Shaping a nanobody against a KilA-N domain protein

Our target is a KilA-N DNA-binding domain-containing protein from Gammaproteobacteria: MASVDPIPFAGEQTLSLRQIDELNGLAKGSSFRLFKTCEEELVEGRDFYWLNAELHAGFIDQLKREGRIYATTRNLVLLTRSGYEQIRIRSRS

Our starting binder is a nanobody: QVQLQESGGGLVQPGGSLRLSCAASGFDIDSATMNWVRQAPGEGREWVSSIGSRSDNTYYADSVKGRFTIARDNVKNTLYLLMDSLKSDDTAVYYCAREARRGYDDEPSTLSWGQGTQVTVSS

Predicted starting complex, target first:
């Protein structure tokens, strides 16, 4: 069965929204929409990282080539373990 | 008008320390995510560190974690990068950058840049 390789960033292991969709058998974009509904309750630097496309272009391009994020990604959101758990809690309510 | 002015660069020996400053005007420095970015000769820009708006959460590229500290002083409206244990690989022009708007899937983010300050680490 397919597993996902977490993305190392800022000294942490993270998951992209694509990886979360795949891990949970969700349609494309499901985790992004959930993230957007919860975003105000999440803490940047603890629950997620926002990677500006201009600042992180090479890293983002590599992740696209590896299929770890969607090809249409412009700016990248990466969730930490804490952020993933927060999204899961809110998806069950 | 948004302006960012870096200072504090210079020549330092390996193992040395420097503190970079980025004086901001035209906006409150805690209203946006602030970044340090560096560019070595002949290379692309490399993200170094960020400090988030309002939360003061900080994060660092693996290459500088444990050696560099990002901080801001909201009273002086100034961003800092405290650099310790400098190595020759840290030689670069250092820029501060303000994220004026965080883009979503179909919206671009907007960055404002300073002019940069040169840091040279050589023996």

The site spans strands, loops and helices. With each chain numbered sequentially, the binder's Trp47 and Tyr59 lie against the target's Phe9, while its CDR3 loop reaches the target's Glu44, Trp50, Asn52 and Leu55. All structures and outcomes here are computed from modelled interfaces, not measured. Each variant is built on, and compared with, the best design so far, the incumbent.

We begin with valine in place of Tyr59, in CDR2, and arginine in place of Leu111, in CDR3. The tyrosine touches the target's Phe9, Gly45 and Tyr49 and hydrogen-bonds to Glu44; the leucine meets its Asn52, Glu54 and Leu55. This variant is far less likely to bind, by the model. No reliable pose emerges, so contacts cannot tell us why.

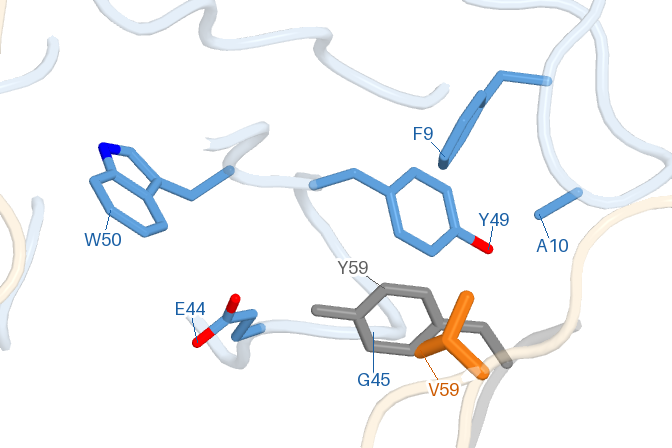
Valine in place of Tyr59 near target Phe9 and Tyr49, with the old side chain gray, the new orange and the target blue. Each close-up shows one of several predicted models, with close polar atoms joined by dashes; the discussion ignores those that don't recur across predictions.

Next come aspartate in place of Asn57, which hydrogen-bonds to the target's Glu44 backbone, and tyrosine in place of Glu99, which bonds to its Trp50 and Asn52. The calculation disfavors them. Asp57 disengages, and Tyr99 rests on target Asn52 and Leu55, perhaps too little return for the lost hydrogen bonds.

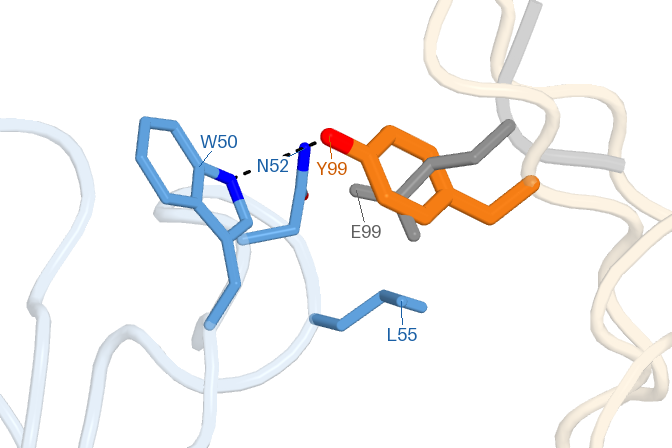
Tyrosine in place of Glu99, with target Trp50, Asn52 and Leu55.

Now take glycine in place of Tyr59, the ring against target Phe9 and Tyr49, and arginine in place of Ser109, which hydrogen-bonds to target Asn52. By the model, binding is less likely. Arg109 forms a salt bridge with target Glu44, but the pose shifts and bonds to the target's backbone disappear, suggesting that the ring helps seat the binder.

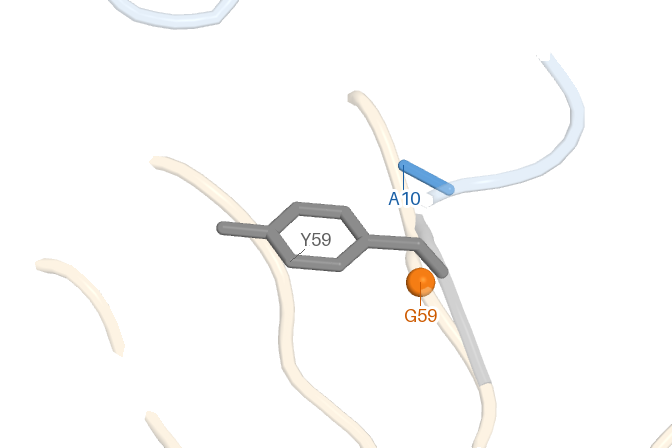
Glycine in place of Tyr59 near target Ala10, with the old binder overlaid on the new pose.

Consider threonine in place of Ser55, which grazes target Glu44, and serine in place of Asn57, which bonds to that residue's backbone. The calculation is essentially indifferent, so the incumbent stays. Ser57 keeps the bond and Thr55 remains peripheral, which may explain the tie.

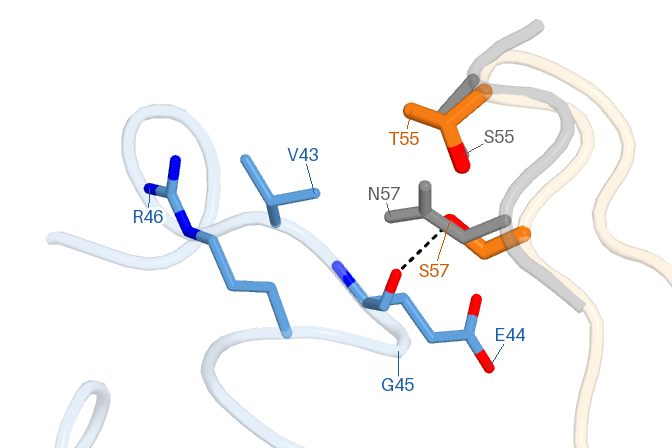
Threonine in place of Ser55 and serine in place of Asn57, with target Val43 and Glu44.

We turn to isoleucine in place of Gly52, which has no stable contact, and valine in place of Leu111, beside target Asn52, Glu54 and Leu55. The calculation favors this variant, and it becomes the incumbent. Ile52 leans on target Glu44, while Val111 still meets Glu54 and Leu55. Added packing in CDR2, a better fit in CDR3, or both could be responsible.

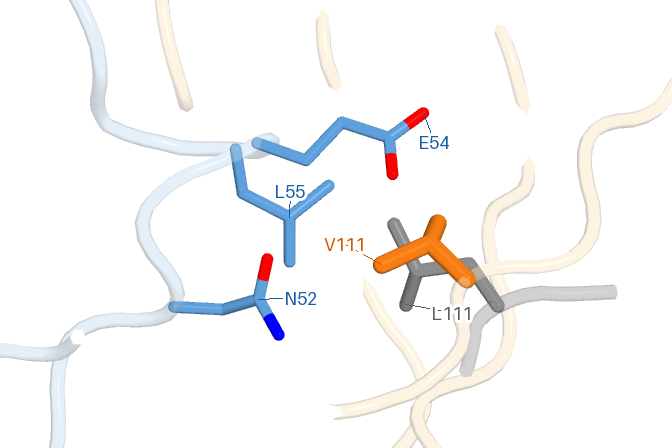
Valine in place of Leu111, with target Asn52, Glu54 and Leu55.

To that we add threonine in place of Ser55, now clear of the target, and phenylalanine in place of Pro108, which touches target Arg74. The result is more likely to bind, by the model, and both mutations carry forward. Neither new residue holds a contact, but the binder's Asp106 gains packing on target Arg74 and a hydrogen bond to Asn75. The benefit may come indirectly, through loop shape.

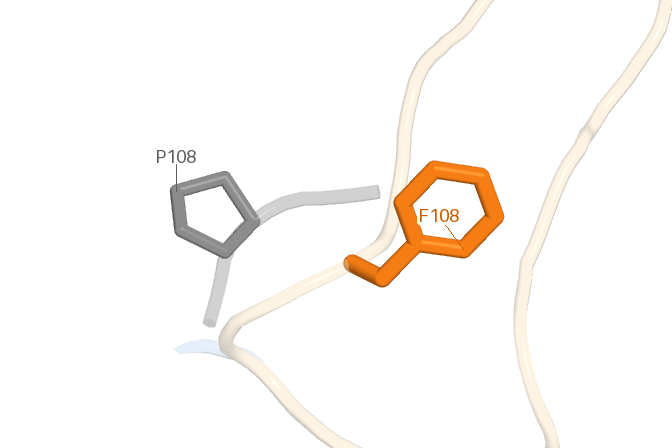
Phenylalanine in place of Pro108, with the old binder overlaid on the new pose and no target residue close enough to draw.

What about phenylalanine in place of Tyr59, now on target Phe9, Ala10 and Tyr49, with tyrosine in place of Val111, on target Glu54 and Leu55? The pair is disfavored by the calculation. Both rings keep those partners, but the binder's Tyr104 loses a backbone hydrogen bond to target Lys36, possibly because CDR3 is displaced.

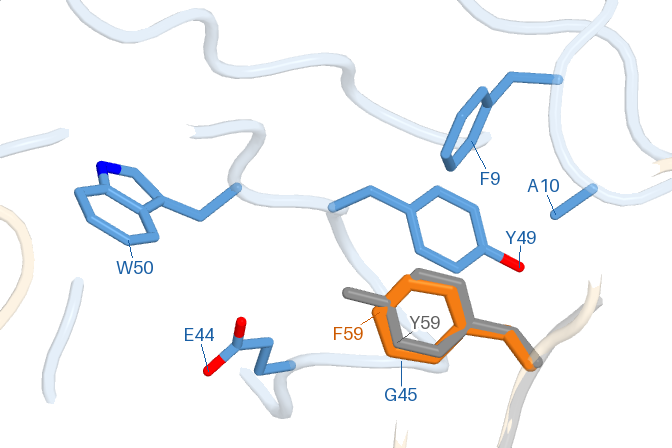
Phenylalanine in place of Tyr59, with target Phe9, Ala10 and Tyr49.

Another variant has serine in place of Asn57, still bonded to the target's Glu44 backbone, and glutamate in place of Tyr104. This CDR3 tyrosine lies against target Glu39, Glu44, Phe48 and Trp50, hydrogen-bonding to Glu44 and Lys36. The model rates binding less likely. Neither replacement keeps a lasting contact, and a negative charge probably suits this acidic, aromatic patch poorly.

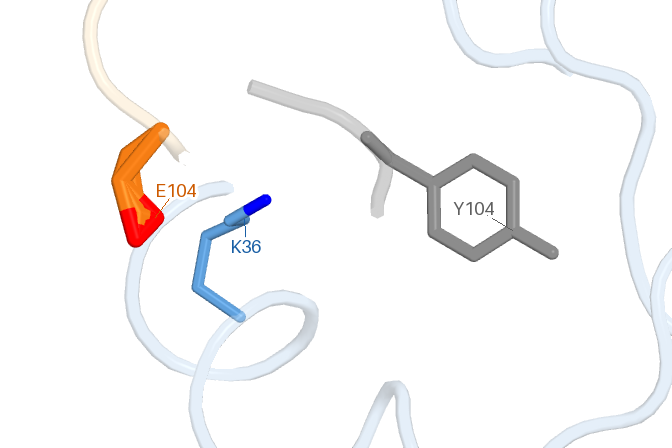
Glutamate in place of Tyr104 near target Lys36, with the old binder overlaid on the new pose.

Then we have asparagine in place of Tyr104, on that same patch, and threonine in place of Asp106, on target Arg74 and Asn75. The calculation disfavors the combination. Asn104 finds no stable partner and Thr106 only brushes Asn75, so the loop appears to loosen at both places.

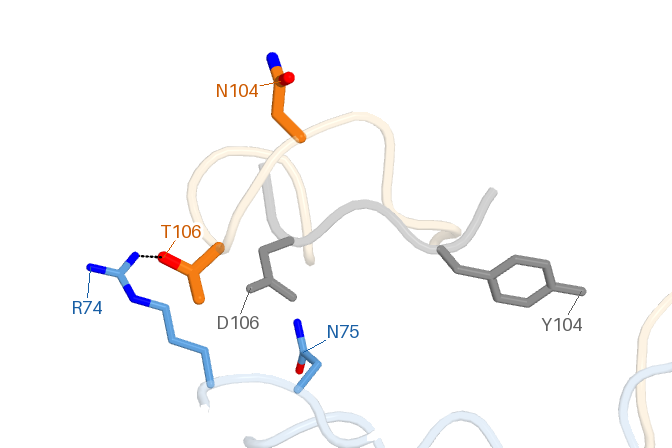
Asparagine in place of Tyr104 and threonine in place of Asp106, with target Arg74 and Asn75 and the old binder overlaid on the new pose.

Now we try tyrosine in place of Arg101, which forms a salt bridge with target Glu44 and lies on Trp50, and leucine in place of Val111, on target Glu54 and Leu55. Binding becomes far less likely, by the model. Leu111 adds target Asn52, but Tyr101 disengages. The binder's Arg102 takes over the bridge while Tyr104 loses hold of Glu44, suggesting a costly loop rearrangement.

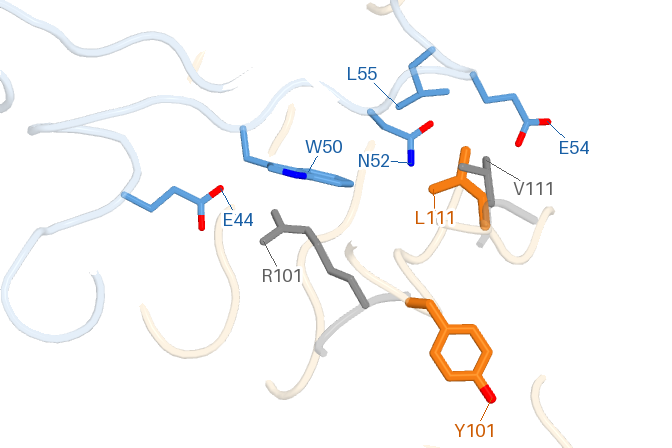
Tyrosine in place of Arg101 and leucine in place of Val111, with target Glu44, Trp50 and Leu55.

Next is isoleucine in place of Asp105, which skims target Lys36 and Trp50, with histidine in place of Ser109, now against Trp50. This is disfavored by the calculation. Ile105 reaches target Phe32 and Trp50, and His109 bonds to Asn75. However, the binder's Tyr104 and Asp106 give up contacts that may matter more.

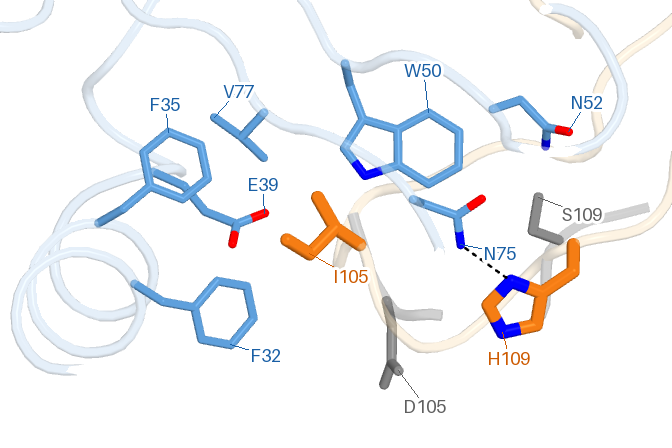
Isoleucine in place of Asp105 and histidine in place of Ser109, with target Phe32, Trp50 and Asn75.

Suppose we put leucine in place of Arg101, partner of target Glu44 and Trp50, and histidine in place of Val111, beside target Glu54 and Leu55. The calculation strongly disfavors this. His111 stays engaged, but Leu101 does not. Again Arg102 inherits the bridge and Tyr104 releases target Glu44, hinting that Arg101 organizes the loop.

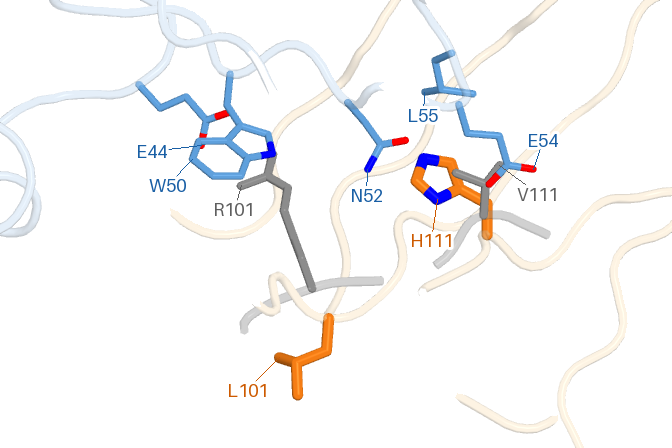
Leucine in place of Arg101 and histidine in place of Val111, with target Glu44, Trp50 and Glu54.

Take leucine in place of Asn35, in CDR1 against target Leu55, and phenylalanine in place of Tyr104, which bonds to target Glu44. By the model, this variant is much less likely to bind. Both keep their packing, but Phe104 lacks the hydroxyl for that bond. This loss is a plausible cause, though Leu35 may contribute.

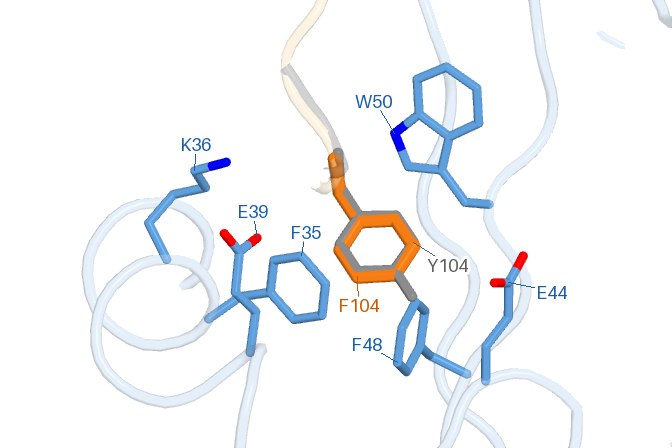
Phenylalanine in place of Tyr104, with target Glu44, Phe48 and Trp50.

We move to tyrosine in place of Arg101 and tryptophan in place of Tyr104, where both original residues engage target Glu44 and Trp50. The calculation disfavors the pair. Trp104 spreads over target residues including Phe32, Phe35 and Trp50, but neither newcomer holds Glu44. Broader packing apparently fails to replace the polar contacts.

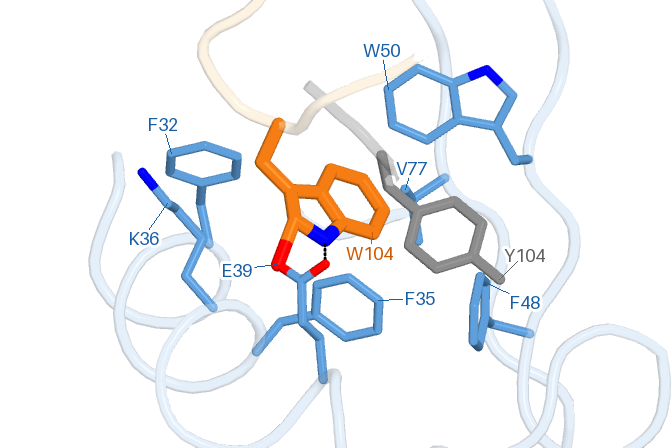
Tryptophan in place of Tyr104 near target Phe32, Phe35 and Trp50, with the old binder overlaid on the new pose.

Now consider isoleucine in place of Asn57, bonded to the target's Glu44 backbone, and leucine in place of Glu99, which now rests on target Trp50 and Asn52. This variant is more likely to bind, by the model, and becomes the incumbent. Ile57 only grazes the target, Leu99 extends its packing to target Leu55, and Tyr104 gains a backbone hydrogen bond with target Trp50. Leucine may avoid the cost of burying a charge, although neither mutation is tested alone.

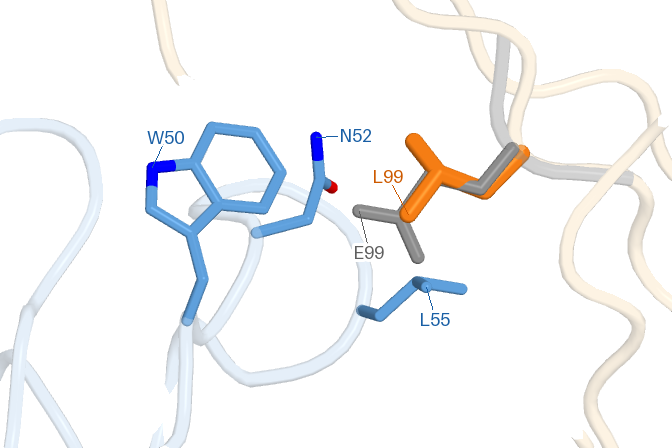
Leucine in place of Glu99, with target Trp50, Asn52 and Leu55.

On that design we try phenylalanine in place of Tyr104, which engages target Glu44, Phe48 and Trp50, and glycine in place of Val111, on target Glu54 and Leu55. These mutations are heavily disfavored by the calculation. Phe104 settles against target Phe35, Lys36, Trp50 and Val77 without the hydrogen bonds, and Gly111 loses contact. Either loss could matter.

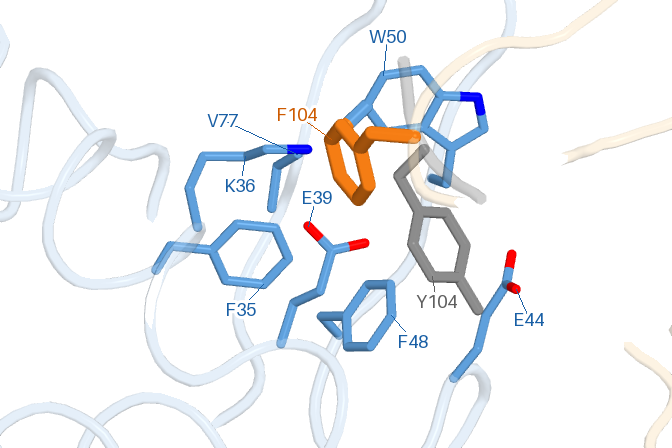
Phenylalanine in place of Tyr104, with target Phe35, Glu44, Trp50 and Val77.

The best design thus carries Ile52, Thr55, Ile57, Leu99, Phe108 and Val111, and by the model it is far more likely to bind than the start: QVQLQESGGGLVQPGGSLRLSCAASGFDIDSATMNWVRQAPGEGREWVSSIISRTDITYYADSVKGRFTIARDNVKNTLYLLMDSLKSDDTAVYYCARLARRGYDDEFSTVSWGQGTQVTVSS

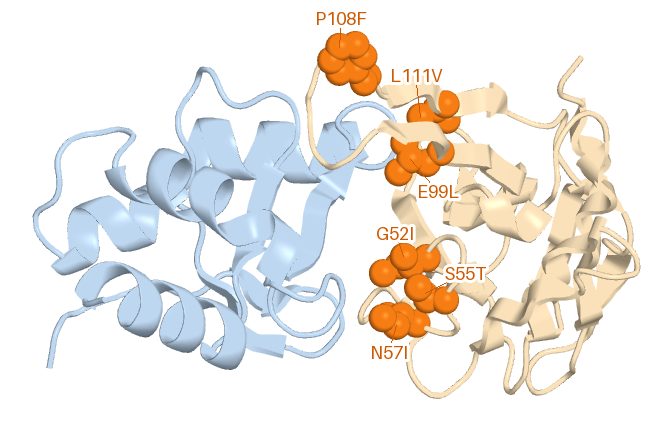
The final complex, with the target pale blue, the binder pale orange and side chains that differ from the start as orange spheres.

So what does this target want? The predictions favor arginine at binder position 101 and tyrosine at 104, each combining a polar bond to target Glu44 with packing on Trp50. They favor modest aliphatic side chains, Leu99 and Val111, around target Leu55, with Ile52 against target Glu44 and Asp106 against target Arg74 and Asn75. The binder's aromatic Trp47 and Tyr59 cover target Phe9, Asp62 and Lys65 bond to the adjoining backbone, and Trp113 meets target Glu54 and Leu55.

Because the mutations come in pairs, these individual roles remain inferences. Still, the predictions favor leaving the ring at 59, the charge at 101 and the hydroxyl at 104 intact, and avoiding both bulky residues and glycine at 111.